The target is an ester cyclase from a Chloroflexota bacterium.

Target sequence: MKKPIEDNLHLNVNVLDAYLYYALHSYPMASHEGDQHMRESTWETNKVLLLQLFEQAIHRGNLAIVDEIFSNDFLDHSTPGQPAGPQGVKDYFISIRTGFPDMRVAIDDIIAEGDRVVVRTTWHGTHQGTYEGVPPTGRQAARTLIQIFRIRDGRIVEEWNEGGGLLDSVQKDSR

Starting nanobody, numbered sequentially along its chain: DVQLQASGGGSVQAGGSLRLSCVASQNLDQFFSMGWYRQVPGSQRERVALIIEEATAYAGSVEGRFTISRDNAKNSIYLQMNNLKPEDSAVYYCRAGGDSAYWGQGTQVTVSS

Backbone model:
Amino acid sequence: MKKPIEDNLHLNVNVLDAYLYYALHSYPMASHEGDQHMRESTWETNKVLLLQLFEQAIHRGNLAIVDEIFSNDFLDHSTPGQPAGPQGVKDYFISIRTGFPDMRVAIDDIIAEGDRVVVRTTWHGTHQGTYEGVPPTGRQAARTLIQIFRIRDGRIVEEWNEGGGLLDSVQKDSR
Amino acid sequence: DVQLQASGGGSVQAGGSLRLSCVASQNLDQFFSMGWYRQVPGSQRERVALIIEEATAYAGSVEGRFTISRDNAKNSIYLQMNNLKPEDSAVYYCRAGGDSAYWGQGTQVTVSS
Repeated sequence: MKKPIEDNLHLNVNVLDAYLYYALHSYPMASHEGDQHMRESTWETNKVLLLQLFEQAIHRGNLAIVDEIFSNDFLDHSTPGQPAGPQGVKDYFISIRTGFPDMRVAIDDIIAEGDRVVVRTTWHGTHQGTYEGVPPTGRQAARTLIQIFRIRDGRIVEEWNEGGGLLDSVQKDSR
Repeated sequence: DVQLQASGGGSVQAGGSLRLSCVASQNLDQFFSMGWYRQVPGSQRERVALIIEEATAYAGSVEGRFTISRDNAKNSIYLQMNNLKPEDSAVYYCRAGGDSAYWGQGTQVTVSS
């Protein structure tokens, strides 16, 4: 009856299937009261914030979105040494774009509940600049991340994340 | 080079309504976000409403009473404020986010008991 979660990613729902499931259960749920609509509206808004974060900050280099949607007290619990608040987030995105100017983030899964959004992403780009002290190798890099964001009053207040490093795929000569 | 002009403030009795306007000097399409902030003297500026594309977010203190909207044809962003309370009294600023952050000059809202 009990399955190890890490050993099997079959529990991940295809993004399209998850969207159809939530759309069907959310839309017909209009016969329920306004509280249900308010919660569904809030989680939909929280998803848009995260989708726009990757589009603006990574794909387009527009870092002003970070000042807009991150709390001044923001903490990334999984990145020791990153300064609190929006500046640490901007420095991180700058480092990514410096090392991998063609970086793209694919959203593999996005799930919102309550004040949290979980995003599963695939990052891929070409190592064309210095990143974490390593000069460009010209090789393709890829990684996956799972990020959990907590959002309060339309602002990201904290994050946890797990995943591989971008240089792991470059230095290991595979992926 | 982008200017935002906020207007529509004034004095109103508690329970009343006001509509703030913010006109941009350029098309709104260059901004990925727009919002309204307020500030009471001696306090930090507080965001009360945000719009990114069609998604909106509100501070808990104004949810259900305030509505942000935009009219791209008029290069304008609005804040409809209903059921106003004395604690809503503040200077209100509009903000637009693009390559940089742009701010309006502010408009005073005063709500009497």

All structures and outcomes here come from computation, and none has been measured.

## Round 1: F32W and E53H

Binder Phe32 in CDR1 rests against target Gln56, Ala64 and Ile65, while Glu53 in CDR2 grazes target Gln52. What do F32W and E53H do together?

Predicted binding is weaker, and no reliable pose emerges. Tryptophan may be too large for this spot, but the two mutations cannot be judged separately.

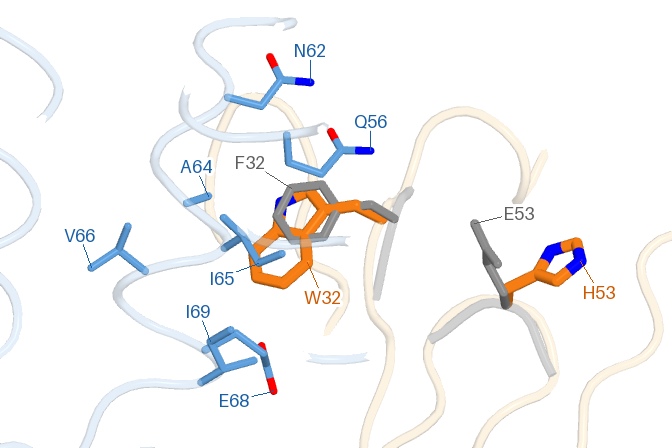
F32W and E53H are overlaid on the earlier pose near target Gln56, Ala64 and Ile65, with old side chains gray, new ones orange and target residues blue. These views use one predicted model apiece and draw its polar contacts as dashes; the text counts only contacts that most of the models share.

## Round 2: E53L

How does E53L fare, replacing the glutamate that skims target Gln52 with a nonpolar residue?

It comes out behind the starting design in the prediction. The binder's placement is uncertain, so contacts offer no explanation.

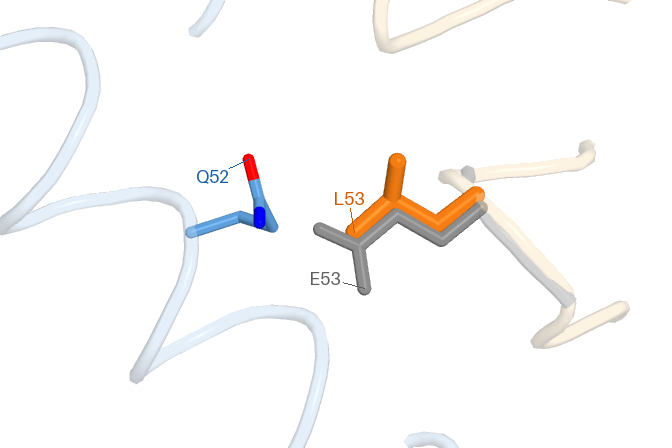
E53L is overlaid on the earlier pose beside target Gln52.

## Round 3: I52K

Binder Ile52 in CDR2 lies against target Gln52. What happens when I52K puts a charge there?

Predicted affinity decreases. No dependable pose is found, though the cost of partly burying lysine's charge is a plausible cause.

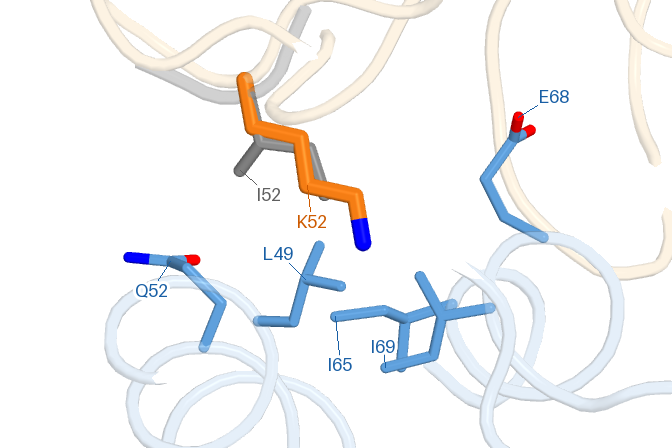
I52K is superimposed on the earlier pose among target Leu49, Gln52, Ile65 and Ile69.

## Round 4: F32K

F32K exchanges the binder ring covering target Gln56, Ala64 and Ile65 for a flexible, charged chain. What is the effect?

The mutation is predicted to be damaging, and the pose is unresolved. The target's alanine and isoleucine offer nonpolar surface, which probably suits phenylalanine better.

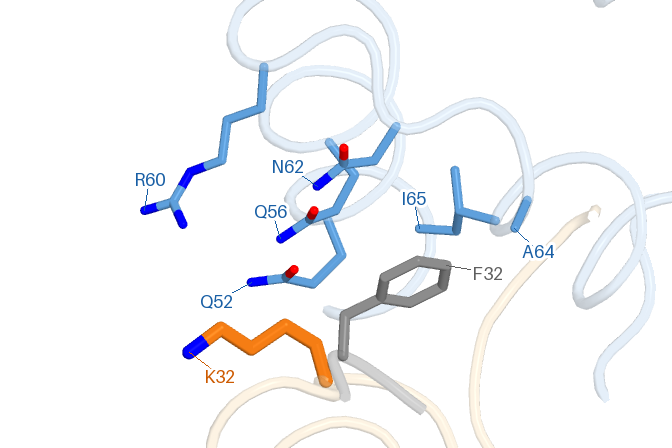
F32K is overlaid on the earlier pose near target Gln56, Ala64 and Ile65.

## Round 5: I52V and A57G

In CDR2, Ile52 meets target Gln52, and Ala57 just reaches target Thr45 and Gly154. What follows when I52V and A57G shorten both?

The variant is inferior by the score and cannot be placed with confidence. Each mutation removes a carbon, possibly loosening the fit, and glycine also adds backbone flexibility.

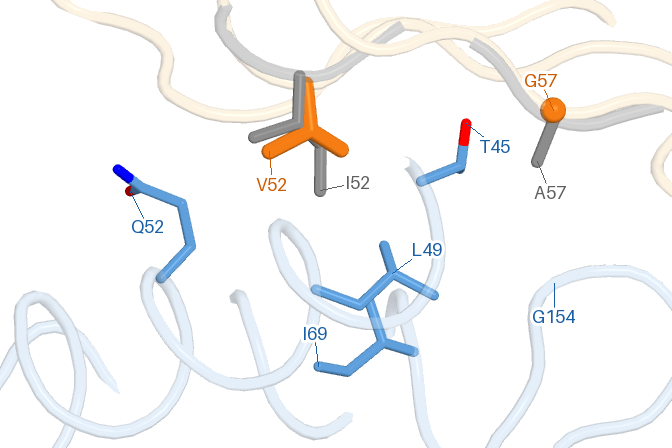
I52V and A57G are superimposed on the earlier pose near target Thr45, Gln52 and Gly154.

## Round 6: I52L and A55V

I52L reshapes the binder side chain against target Gln52, while A55V enlarges the CDR2 alanine nestled against target Thr45 and Val48. How does the pair compare?

It falls behind in the prediction, so the starting sequence remains the working design. Altered branching at either position might disturb the fit, but there is no trustworthy pose to check.

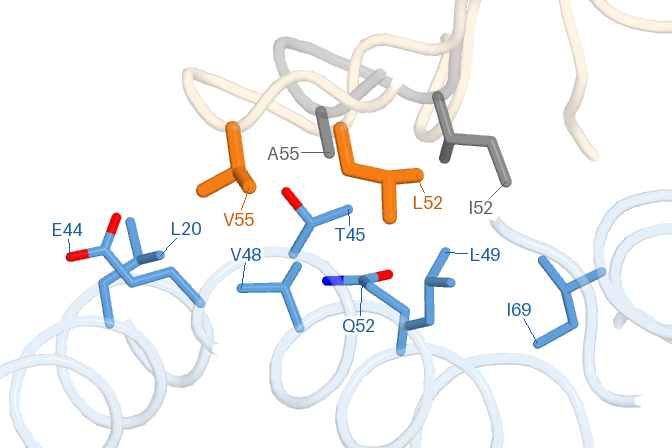
I52L and A55V appear with target Thr45, Val48, Leu49 and Gln52.

## Round 7: A57I

Binder Ala57 makes only glancing contact with target Thr45 and Gly154. What does the larger side chain of A57I do?

Predicted affinity increases greatly, and this becomes the working design. Ile57 fits against target Thr45, Leu49 and Gly154, apparently filling space that alanine leaves empty. Binder Ile52, Glu53 and Arg95 also gain packing against target Leu49, Gln52 and Glu68, respectively. The closer fit seems to outweigh a lost backbone hydrogen bond from binder Thr56 to target Thr45.

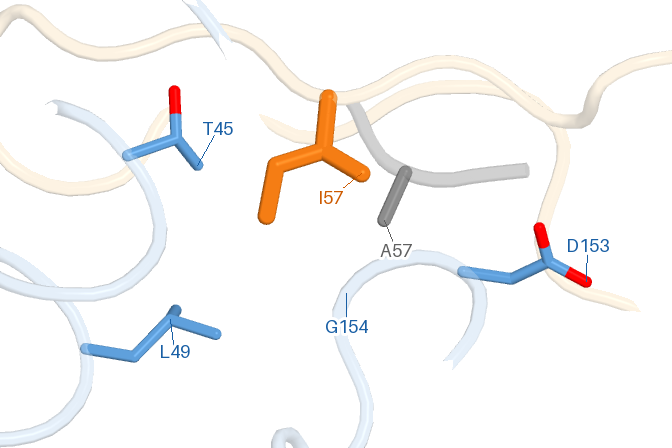
A57I is shown with target Thr45, Leu49, Asp153 and Gly154.

## Round 8: S100I

Ser100 in CDR3 brushes target Ala64. How does S100I affect the working design?

Predicted binding weakens. Ile100 still only brushes that alanine, so its extra nonpolar surface probably stays exposed and earns nothing.

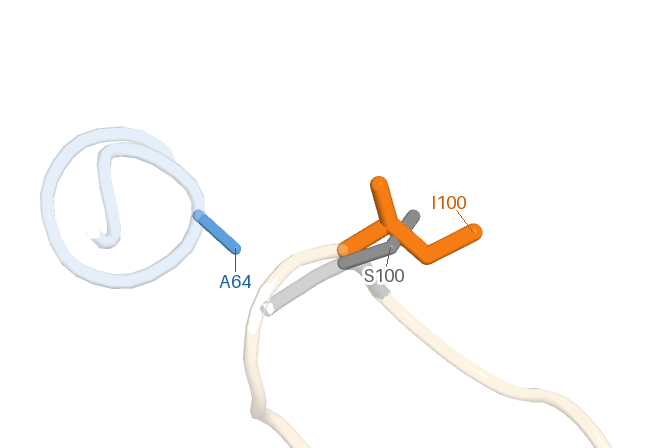
S100I is shown beside target Ala64.

## Round 9: S33P and A55Q

Ser33 in CDR1 now lightly touches target Glu68, and binder Ala55 sits against target Thr45 and Val48. What comes of S33P with A55Q?

The pair is predicted to be severely damaging, with no settled pose. Proline could distort the loop, or glutamine could crowd the target helix.

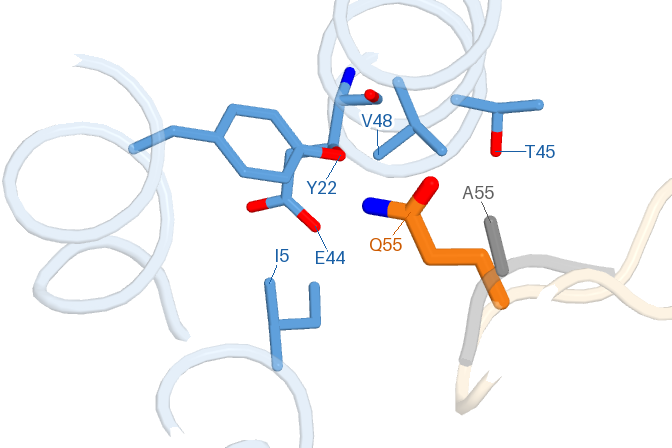
A55Q is overlaid on the earlier pose near target Glu44, Thr45 and Val48.

## Round 10: L50Y

Leu50 in CDR2 leans on target Glu68. What does L50Y change?

The variant comes out far behind in the prediction. Tyr50 leans on the same glutamate, so the contacts do not explain the drop.

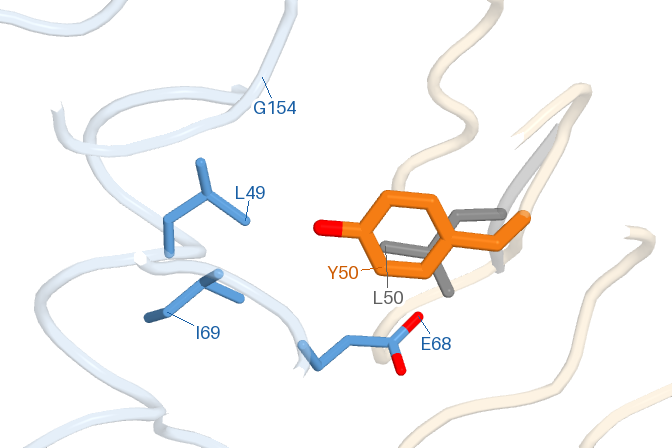
L50Y appears with target Leu49, Glu68, Ile69 and Gly154.

## Round 11: E53A and E54V

Binder Glu53 now contacts target Val48 and Gln52, hydrogen bonding to the latter, while its neighbor Glu54 has no steady partner on the target. How do E53A and E54V fare?

Predicted binding is much weaker. The pose shifts: Ala53 meets target Gln52 and Gln56, Val54 grazes target Gln52, and binder Phe32 reaches target Asn62. The hydrogen bond is gone, but this round cannot assign the loss to either mutation.

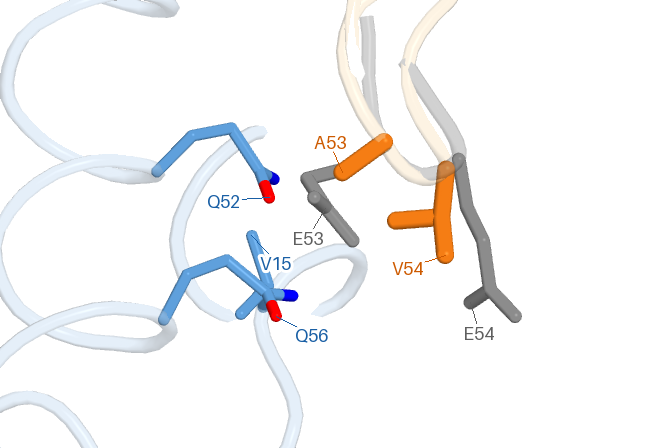
E53A and E54V appear near target Gln52 and Gln56, with the old binder laid onto the new pose.

## Round 12: F32I and G98N

Binder Phe32 covers target Gln56, Ala64 and Ile65, and Gly98 in CDR3 skims target Asn62 and Ala64. What results from F32I plus G98N?

Predicted affinity decreases sharply, leaving no reliable pose. Losing the ring may matter, as with F32K, though replacing glycine could also strain CDR3.

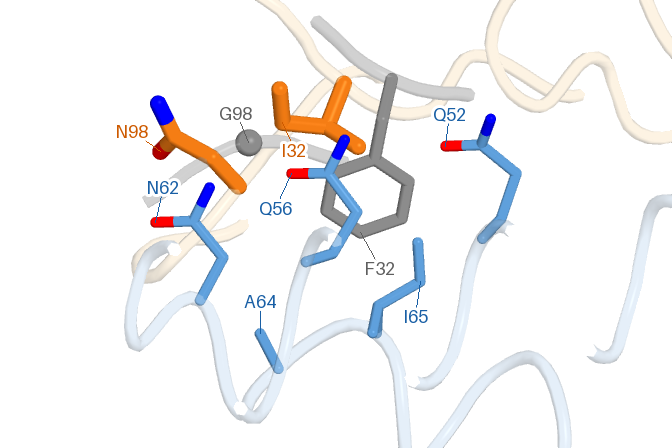
F32I and G98N are shown with target Gln56, Asn62, Ala64 and Ile65.

## Round 13: Q30D and G97A

Neither Gln30 in CDR1 nor Gly97 in CDR3 contacts the target consistently. What do Q30D and G97A do?

They are predicted to be advantageous, and both join A57I in the working design. Binder Ala97 and Ser33 gain packing against target Glu68, while binder Leu50 loses it. Asp30 makes no steady contact, and although the new methyl at 97 offers a possible explanation, neither mutation is tested alone.

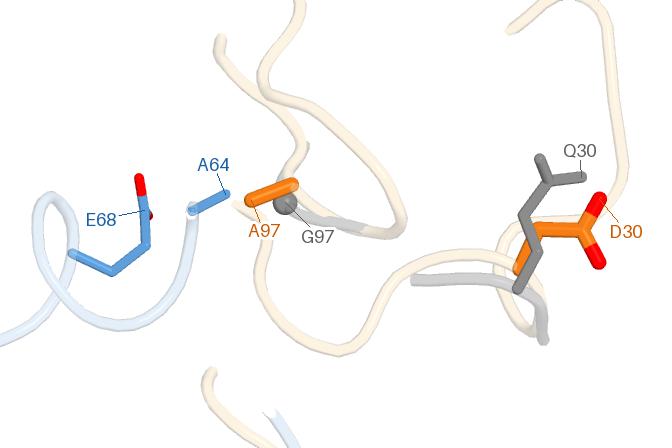
Q30D and G97A appear with target Ala64 and Glu68.

## Round 14: S33N and A55R

Binder Ser33 touches and hydrogen bonds to target Glu68, while binder Ala55 adjoins target Thr45 and Val48. Where do S33N and A55R lead?

The variant is far inferior by the score, and its pose is uncertain. As in round 9, one or both positions may have room for only a small side chain.

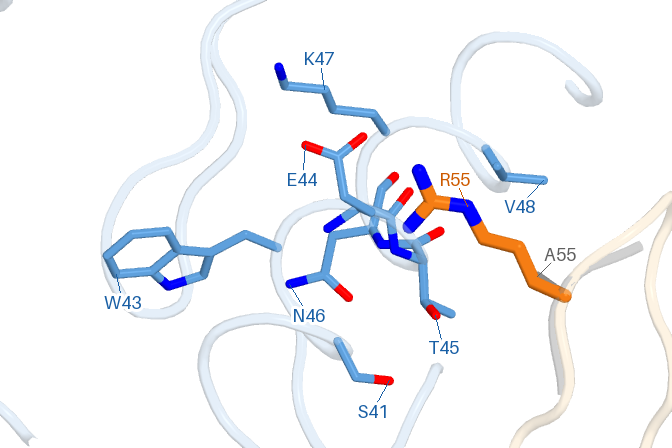
A55R is superimposed on the earlier pose near target Glu44, Thr45 and Val48.

## Round 15: E53A

In the current working design, binder Glu53 rests against target Gln52 without a hydrogen bond. What does E53A do alone?

It comes out ahead in the prediction and is carried forward. Ala53 keeps the contact, suggesting that a methyl group suffices, although binder Ser33 loses its packing against target Glu68. The contrast with round 11 may reflect E54V or the different working design.

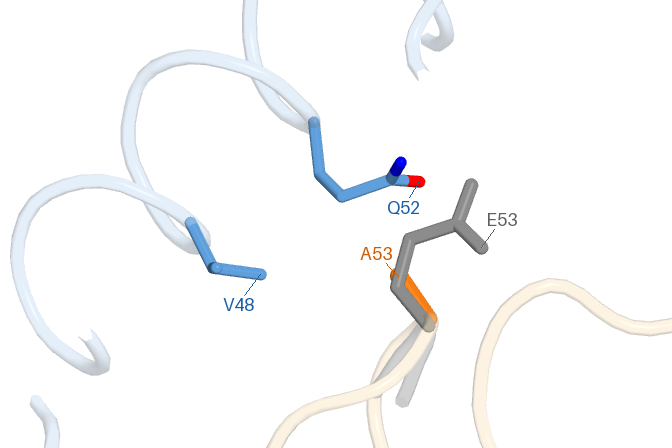
E53A appears near target Val48 and Gln52, with the old binder laid onto the new pose.

## Round 16: F32S

Binder Phe32 now spans target Gln56, Ala64, Ile65 and Glu68. How does F32S compare?

Predicted affinity decreases. Ser32 reaches only target Gln56. Target Glu68 loses its hydrogen bond to binder Ser33 and its packing with Arg95 and Ala97 in CDR3. It gains a hydrogen bond, a salt bridge and packing from binder Tyr37, Arg47 and Leu50, respectively, but these apparently cannot make up for the ring.

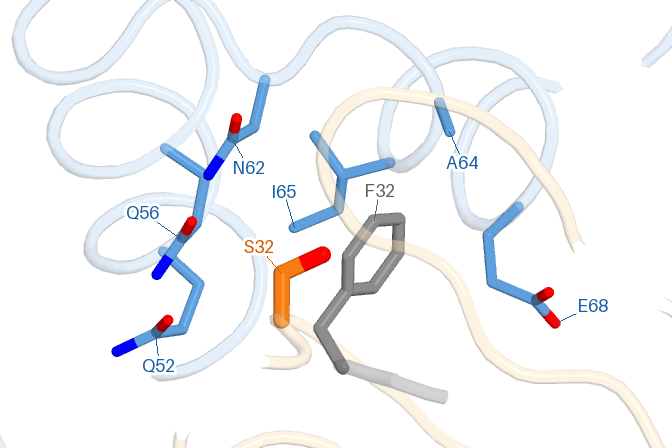
F32S is shown with target Gln56, Ala64, Ile65 and Glu68.

## Round 17: R95G and D99E

In CDR3, Arg95 lies against target Glu68 and forms a salt bridge with it, while Asp99 grazes target Asn62. What follows from R95G and D99E?

Predicted binding is far weaker. Gly95 has no steady contact, Glu99 still only grazes target Asn62, and the pose shifts. Binder Phe32, Ser33 and Ala97 lose their hold on target Glu68, which gains bonds to binder Tyr37 and Arg47. Losing Arg95 is a plausible cause, though its effect is not isolated.

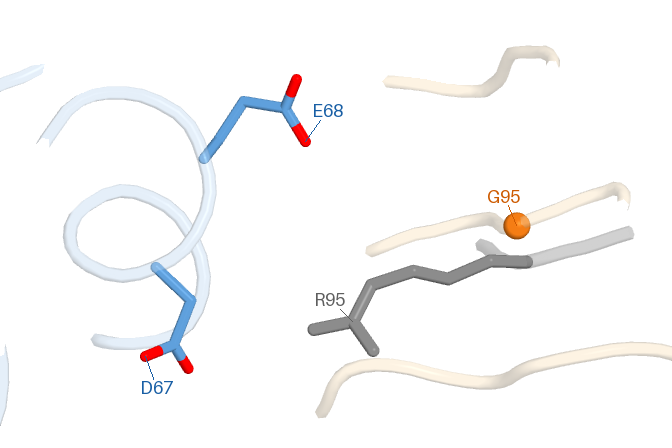
R95G is shown with target Asp67 and Glu68.

## What this target wants

The best design carries Q30D, E53A, A57I and G97A. It is far superior to the start by the score, and its interface is predicted with confidence.

Final sequence: DVQLQASGGGSVQAGGSLRLSCVASQNLDDFFSMGWYRQVPGSQRERVALIIAEATIYAGSVEGRFTISRDNAKNSIYLQMNNLKPEDSAVYYCRAAGDSAYWGQGTQVTVSS

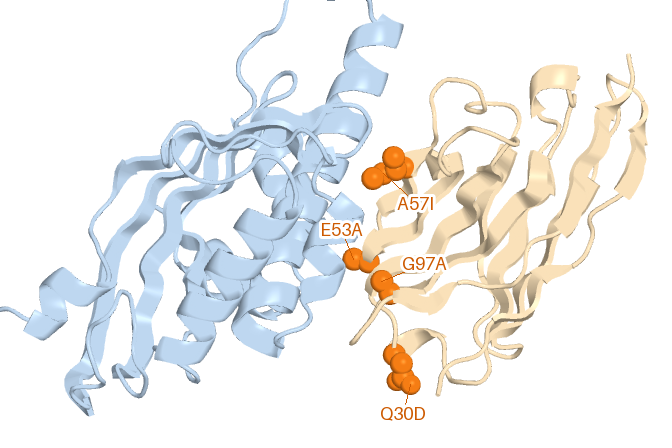
The final complex shows the target in pale blue and the binder in pale orange, with side chains that differ from the start as orange spheres.

The predictions favor a binder that surrounds target Glu68, with a salt bridge from Arg95, a hydrogen bond from Ser33 and packing from Ala97. Binder Phe32 adds a ring over that glutamate and target Gln56, Ala64 and Ile65. Framework Arg47 hydrogen bonds to the backbone of target Glu68, Asp153 and Gly154, despite the like charge of target Arg155 nearby.

In CDR2, they favor nonpolar side chains sized to the space. Isoleucine at 57, against target Thr45 and Gly154, gives the largest predicted gain. Binder Ile52 covers target Leu49 and Gln52, while alanines at binder positions 53 and 55 sit close to the same helix.

The predictions argue against lysine at binder position 32 or 52, serine at 32, tyrosine at 50, leucine at 53 and isoleucine at 100. Enlarging binder residues 33 and 55 or removing Arg95 also looks unfavorable, though that evidence comes only from paired mutations.